Nanobody substitutions against a bacterial glutaredoxin-like protein

The target is a bacterial glutaredoxin-like protein: MKERNIVLFALSTCPACKKTRDLLDKNKIEYVLVELDLVDRDSRDKLLGEVRRFNPRETFPTLVVNKGEKVIVGYDYEASMSVFGATTDTGK

The starting nanobody, numbered sequentially along its chain, is: QVQLQESGGGLVQAGGSLRLSCTTSGRTDSIFLLSWFRQAPGEEREFVGAIIQSSGVAYYADSVKGRFTISRDNAKNTFYLQMNSLKTEDTAVYYCAASDDVVFYDDDEYDYWGQGTQVTVSS

In silico complex, binder last:
């Protein structure tokens, strides 16, 4: 089985980030949650550099699939479900 | 320029615990991320988790979240994988890896790897 590389760049207090996490969790999508506000400043600067590679506006959430094959900025139900086509409850 | 060595693997009963160690040496001051991967026979290598060396903040694959903990002891140049509530599906060779960049799942992006240590979980 080909493993999907999904990284969710987020802030812990961000409502759109929570909605995105809830959607991924409900659909049992494996991802790495990276909350930039929970690390030290130097680490945050490096992580922001990575976010900028995919989302030059550096806004959250930024969901990166397979090293940027798909990038979803903000909470986006339809875009997220289109990426996860092997999952079940589409359209809910 | 960075060398990694795993230790602590072995045979353990399902439900048991095991702690793996990874000792780093060489030019370790540039390392950003220290990670654990595992590979069962006939399967692709899979991400287990990672820790940011400077902050100690750790990240986990969903399959191990809540059961595995990554920690570090920078004074000893060592980081650890504490594995609790082990299942037979955790049986694999476990590898530590290091990167100076933001990588997680992407095992082909890690420049430094250990030789692996076998973990076998019996039913």
């Amino acid at each position: 089985m080909k493993e999907r590389n999904i990284v969710l760049f987020a802030l812990s207090t961000c409502p759109a980030c929570k909605k995105t996490r809830d959607l991924l969790d409900k659909n049992k999508i494996e991802y790495v949650l990276v909350e930039l506000d929970l690390v030290d400043r130097d680490s945050r600067d490096k992580l922001l550099g990575e976010v900028r590679r995919f989302n030059p506006r550096e806004t959250f959430p930024t969901l990166v699939v397979n090293k940027g094959e798909k990038v979803i900025v903000g909470y986006d139900y339809e875009a997220s479900m289109s990426v996860f086509g092997a999952t079940t409850d589409t359209g809910k | 320029q960075v060398q990694l060595q795993e230790s602590g693997g072995g045979l353990v009963q399902a439900g048991g615990s095991l702690r793996l160690s990874c000792t780093t040496s060489g030019r370790t001051d540039s390392i950003f991320l220290l990670s654990w991967f595992r590979q069962a026979p006939g399967e692709e290598r899979e991400f287990v988790g990672a820790i940011i060396q400077s902050s100690g903040v750790a990240y986990y694959a969903d399959s191990v979240k809540g059961r595995f903990t990554i920690s570090r002891d920078n004074a000893k140049n060592t980081f650890y994988l504490q594995m609790n509530s082990l299942k037979t599906e955790d049986t694999a060779v476990y590898y530590c890896a290091a990167s100076d960049d933001v990588v997680f799942y992407d095992d082909d992006e890690y420049d430094y790897w250990g030789q692996g240590t076998q973990v076998t979980v019996s039913s």

All structures here, and all gains, losses and ties, are computed rather than measured.

How does Phe104Leu, in the nanobody's CDR3, compare with the starting design?

Result: Predicted affinity is lower. Phe104 rests against the target's strand residues Val7, Val32 and Val34. The smaller leucine may cover this hydrophobic patch less well, but the candidate cannot be placed reliably on the target, so its contacts are unknown. The starting sequence remains the working design.

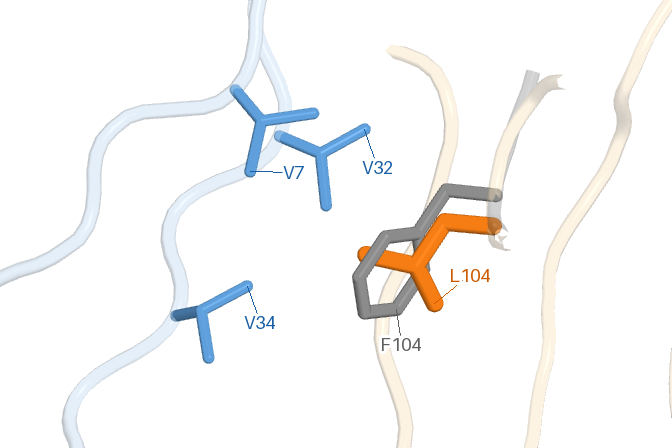
Phe104Leu is shown with the old side chain in gray, the new one in orange, and target Val7, Val32 and Val34 in blue. Dashes in these pictures mark polar contacts in a single prediction; the description keeps to bonds found in a majority of the models.

What does Tyr105Val do at the next CDR3 position?

Result: The candidate ranks about the same and is not kept. Tyr105 touches target Asn5, Ile6, Tyr31 and Val32, and hydrogen-bonds to the backbone of Tyr31 and Val32. Valine retains only the packing with Asn5 and Val32, while the binder's Phe104 shifts from target Val32 to Leu47. The tie suggests that those hydrogen bonds add little net benefit, or that the repacking offsets their loss.

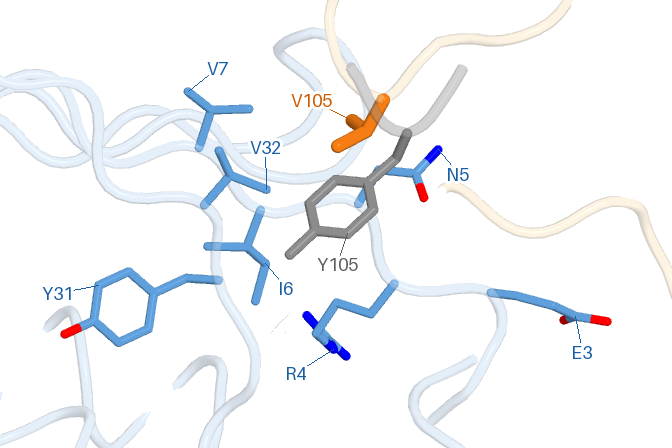
Tyr105Val is shown with target residues including Asn5, Ile6, Tyr31 and Val32.

How does Asp106Tyr, also in CDR3, fare?

Result: Predicted affinity is essentially unchanged. Aspartate lies against the target's loop residue Lys67. Tyrosine keeps that contact and adds a hydrogen bond to the lysine's backbone, perhaps just compensating for the removal of a negative charge near a positive one. The working design stays as it is.

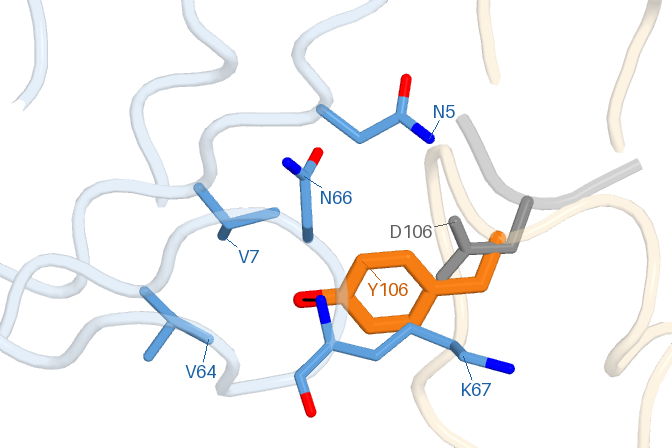
Asp106Tyr is shown near target Asn5, Val7, Val64, Asn66 and Lys67.

What follows from Ile52Gln + Ser54His in CDR2?

Result: Predicted affinity falls sharply, and the pair is dropped. Ile52 grazes target Val39, Ser43 and Leu47, while Ser54 hydrogen-bonds to target Ser43. No dependable binding arrangement emerges for the candidate. A polar glutamine beside hydrophobic residues or a bulky histidine in place of serine could be responsible, but their effects cannot be separated.

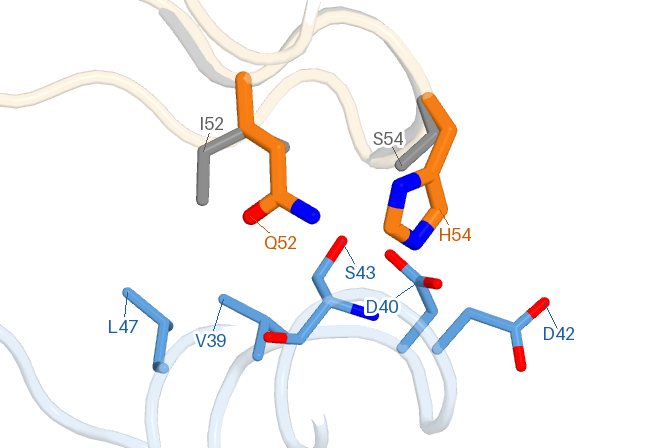
Ile52Gln + Ser54His is laid onto the earlier design's pose beside target Val39, Asp40, Asp42, Ser43 and Leu47.

What is the effect of Ser55Asp in CDR2?

Result: The substitution is computed to be favorable and enters the working design. Serine only brushes target Val39, Asp40 and Ser43. Aspartate settles against Asp40 and forms hydrogen bonds with its backbone and with Ser43, where a target loop leads into a helix. A carboxylate is a good acceptor, and these bonds appear to outweigh repulsion from the like charge of Asp40.

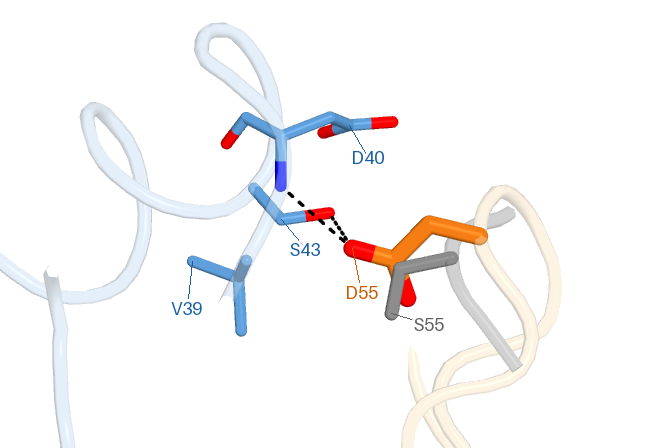
Ser55Asp is shown with target Val39, Asp40 and Ser43.

With Asp55 in place, how does Tyr105Val + Asp106Tyr rank?

Result: It ranks better, and both substitutions are carried forward. Val105 gives up tyrosine's hydrogen bonds but fits against target Asn5, Val7 and Val32. Tyr106 keeps the contact with target Lys67, bonds to its backbone and also reaches Asn5. Elsewhere, the binder's Asp62 gains a hydrogen bond to the backbone of target Tyr31, and its Phe104 trades target Val7 and Val32 for Leu47. Each substitution is neutral alone in the starting design, so they may cooperate, although Asp55 could also influence the outcome.

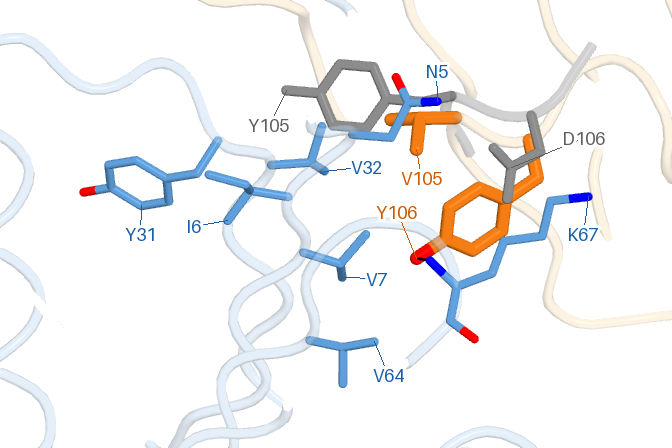
Tyr105Val + Asp106Tyr is shown with target residues including Asn5, Val7, Tyr31, Val32 and Lys67.

What happens with Glu109His, further along CDR3?

Result: This substitution is expected to reduce affinity, so Glu109 stays. Glutamate lies against target Lys67 and forms a salt bridge with it, whereas histidine hardly reaches it. Being mostly uncharged at neutral pH, histidine probably cannot replace that attraction.

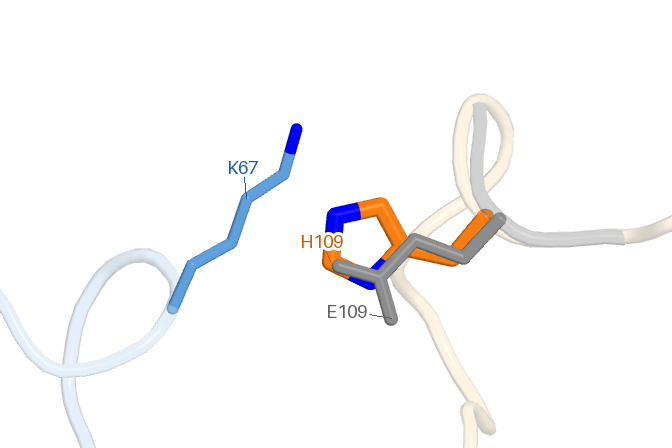
Glu109His is shown beside target Lys67.

How does Phe104Leu fare in the current working design?

Result: Predicted affinity rises, and Leu104 is adopted. Phenylalanine here touches target Val34 and Leu47, while leucine sits against the strand residues Phe9 and Val34. The binder's Glu109 gains a salt bridge with target Arg53, and its Asp101 is no longer near the like charge of target Glu50, though its Phe32 loses contact with target Leu47. The same substitution is unfavorable in the starting design, which suggests that the best fit here depends on neighbors such as binder positions 105 and 106.

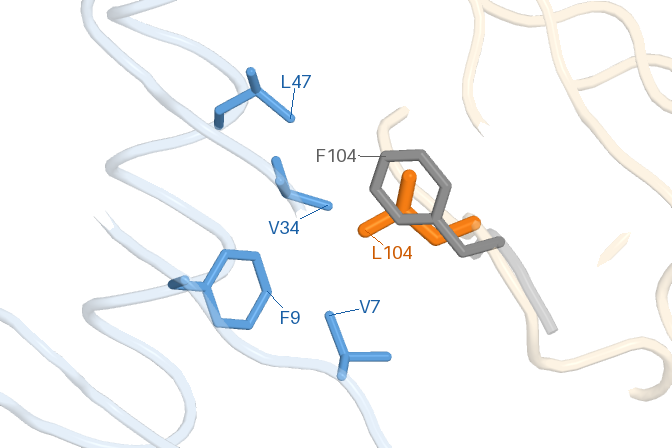
Phe104Leu is shown with target Val7, Phe9, Val34 and Leu47.

What does Phe32Tyr + Ser54Asn, spanning CDR1 and CDR2, do?

Result: The candidate ranks worse and is set aside. Phe32 leans on the target's helix at Ser43 and Lys46. Tyrosine keeps the Lys46 contact and hydrogen-bonds to Ser43, but Asn54 loses serine's bond to that residue and finds no stable partner. The binder's Val102 also loses contact with target Glu50. Losing the Ser54 bond is a plausible cause, though neither substitution is tested alone.

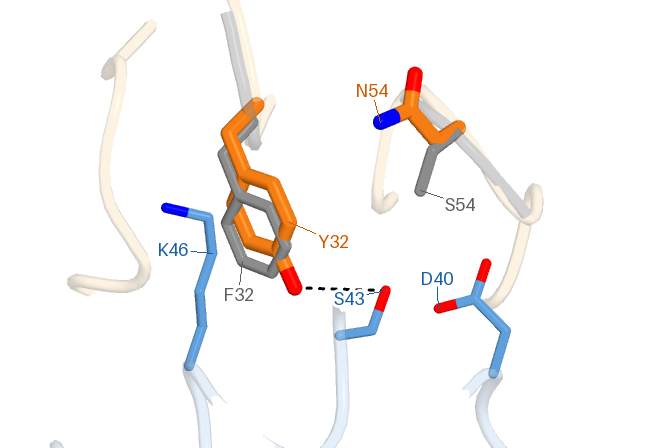
Phe32Tyr + Ser54Asn is shown with target Asp40, Ser43 and Lys46.

How does Tyr106Asp + Asp107Glu in CDR3 compare?

Result: Predicted affinity is much lower, and neither substitution is kept. Tyr106 touches target Asn5 and Lys67, whereas aspartate forms a salt bridge with Lys67 but leaves Asn5. Position 107 makes no lasting contact with either side chain. The binder's Leu104 loses target Val34, and its Glu109 loses both the salt bridge to Arg53 and its packing against Lys67. The new charge pair apparently cannot make up for this wider loosening.

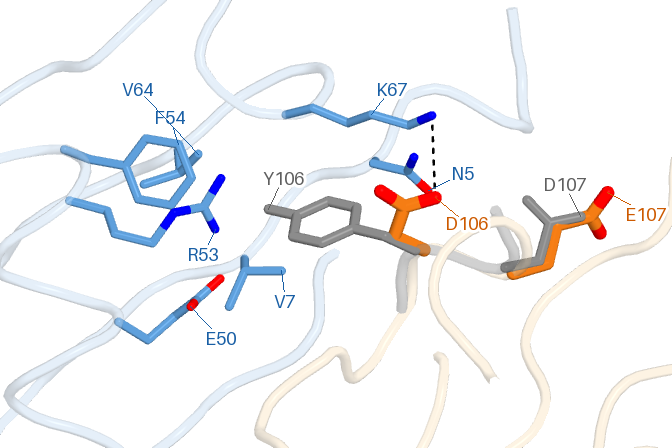
Tyr106Asp + Asp107Glu is shown with target residues including Asn5, Glu50, Arg53 and Lys67.

What comes of Val57Thr in CDR2?

Result: The substitution is computed to be neutral, and Val57 stays. Both side chains rest against the target's loop residue Val39. Threonine has nearly the same branched shape as valine, which probably preserves the fit, and its hydroxyl gains no bond to the target.

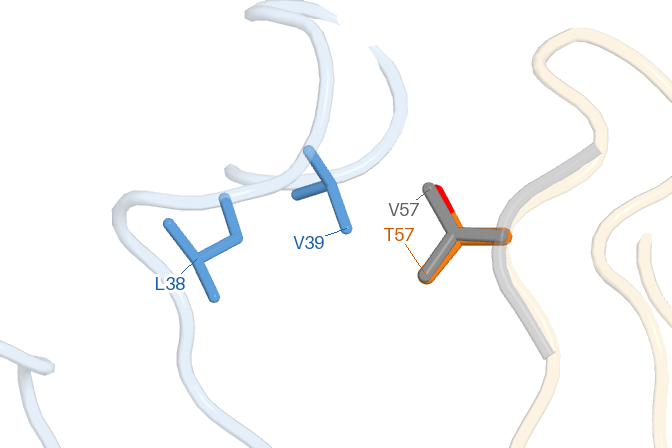
Val57Thr is shown beside target Leu38 and Val39.

How does Val103Pro in CDR3 affect the design?

Result: Predicted affinity is higher, and Pro103 joins the working design. Neither valine nor proline touches the target consistently. The binder's Val102 loses target Leu47, and its Glu109 comes near the like charge of target Glu50, so the contacts do not explain the gain. Proline restricts the backbone and might hold the loop in a suitable shape.

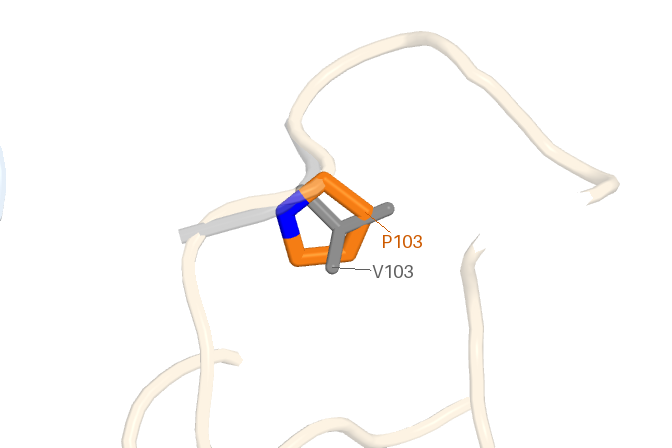
Val103Pro is shown with no target residue close enough to be drawn.

What is the outcome of Phe32Tyr + Asp55Glu, in CDR1 and CDR2?

Result: The pair is computed to be strongly unfavorable and is discarded. Phe32 contacts target Ser43 and Lys46, and Asp55 hydrogen-bonds to target Ser43 and the Asp40 backbone. The candidate's placement is too uncertain to assign new contacts. The longer glutamate may misalign those bonds, but Tyr32 also appears in an earlier unfavorable pair, so either substitution could be responsible.

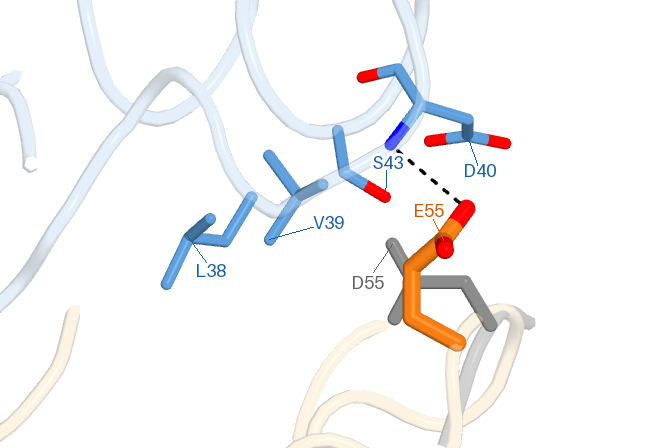
Asp55Glu is shown with target Leu38, Val39, Asp40 and Ser43.

Where does Tyr106Asn in CDR3 rank?

Result: It ranks worse, so Tyr106 is retained. Asparagine keeps the contact with target Lys67 but not with Asn5. The binder's Glu109 loses its packing and salt bridge with Lys67, although its Asp107 now pairs with that lysine and its Val102 regains target Leu47. As with aspartate, a short side chain seems unable to span Asn5 and Lys67 or to support the Glu109 contacts.

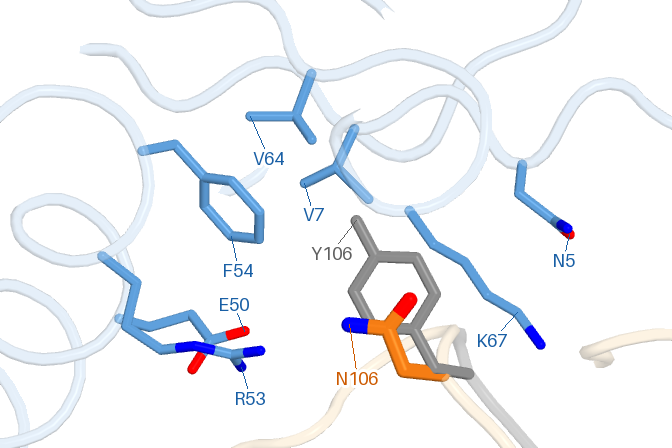
Tyr106Asn is shown with target residues including Asn5, Val7, Val64 and Lys67.

What does Glu109Ala do in CDR3?

Result: Predicted affinity falls, and the working design is unchanged. Glutamate forms salt bridges with target Arg53 and Lys67, while alanine makes no persistent contact. The substitution removes a like charge near target Glu50, but the binder's Asp101 comes close to it instead. Together with the histidine candidate, this suggests that the negative charge at 109 is valuable.

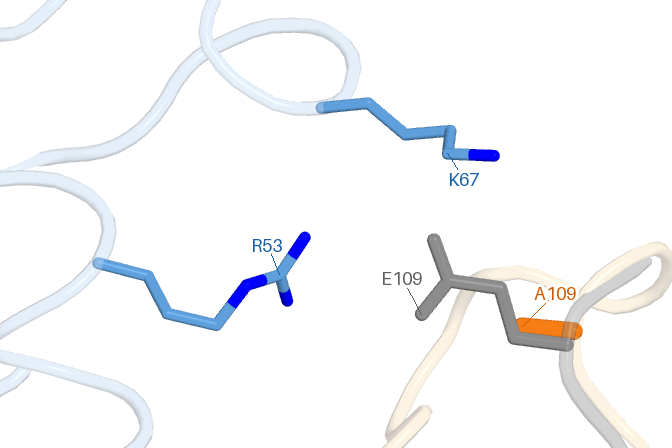
Glu109Ala is shown with target Arg53 and Lys67.

How does Val105Phe in CDR3 fare?

Result: It is expected to reduce affinity greatly and is not adopted. Phenylalanine keeps valine's contacts with target Asn5, Val7 and Val32 and adds Ile6, so the contacts alone do not explain the drop. Nor does size alone, since tyrosine ties with valine in the starting design. The ring may fit poorly in the altered loop, and it lacks the hydroxyl that lets tyrosine form hydrogen bonds.

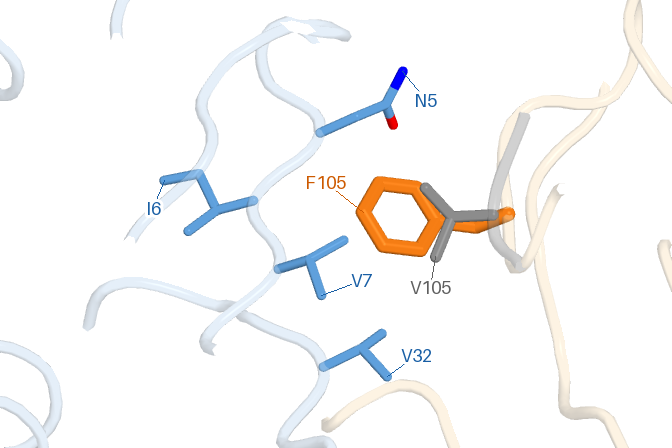
Val105Phe is shown with target Asn5, Ile6, Val7 and Val32.

The best design overall carries Ser55Asp + Val103Pro + Phe104Leu + Tyr105Val + Asp106Tyr. It ranks far better than the start, and its interface is predicted with confidence.

Its sequence is: QVQLQESGGGLVQAGGSLRLSCTTSGRTDSIFLLSWFRQAPGEEREFVGAIIQSDGVAYYADSVKGRFTISRDNAKNTFYLQMNSLKTEDTAVYYCAASDDVPLVYDDEYDYWGQGTQVTVSS

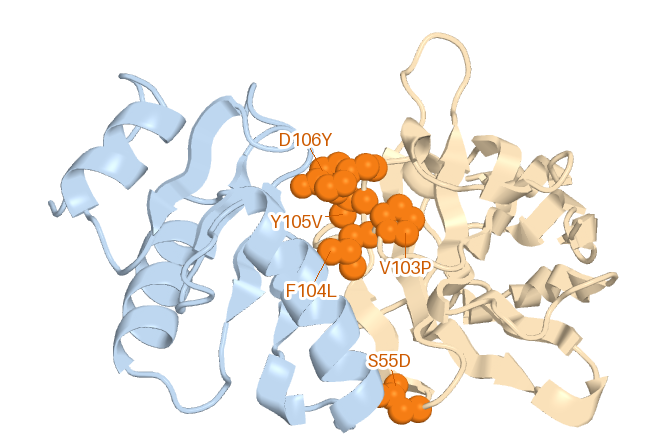
The whole final complex is shown with the target in pale blue, the binder in pale orange and the side chains that differ from the start as orange spheres.

Against this target, the predictions favor a CDR3 that covers the hydrophobic strand residues with aliphatic side chains: Leu104 on target Phe9 and Val34, and Val105 on target Val7 and Val32. These are favored alongside an aromatic Tyr106 spanning target Asn5 and Lys67. An acidic Glu109 suits target Arg53 and Lys67, and Pro103 helps without a steady contact of its own. In CDR2, the predictions favor short hydrogen-bonding side chains, with Ser54 and Asp55 engaging target Ser43 and Asp55 also reaching the Asp40 backbone. Position 57 accepts valine or threonine, while the binder's Phe32, Ile52 and Val102 lie along the target's helix.

The predictions argue against removing the charge at 109, shortening Tyr106 or placing phenylalanine at 105 in the finished loop. They also disfavor the paired substitutions that put larger side chains at 54 or 55, though the accompanying changes at 32 or 52 may share the blame. As position 104 shows, these preferences can depend on the rest of the binder, so a substitution is worth reassessing once its neighbors change.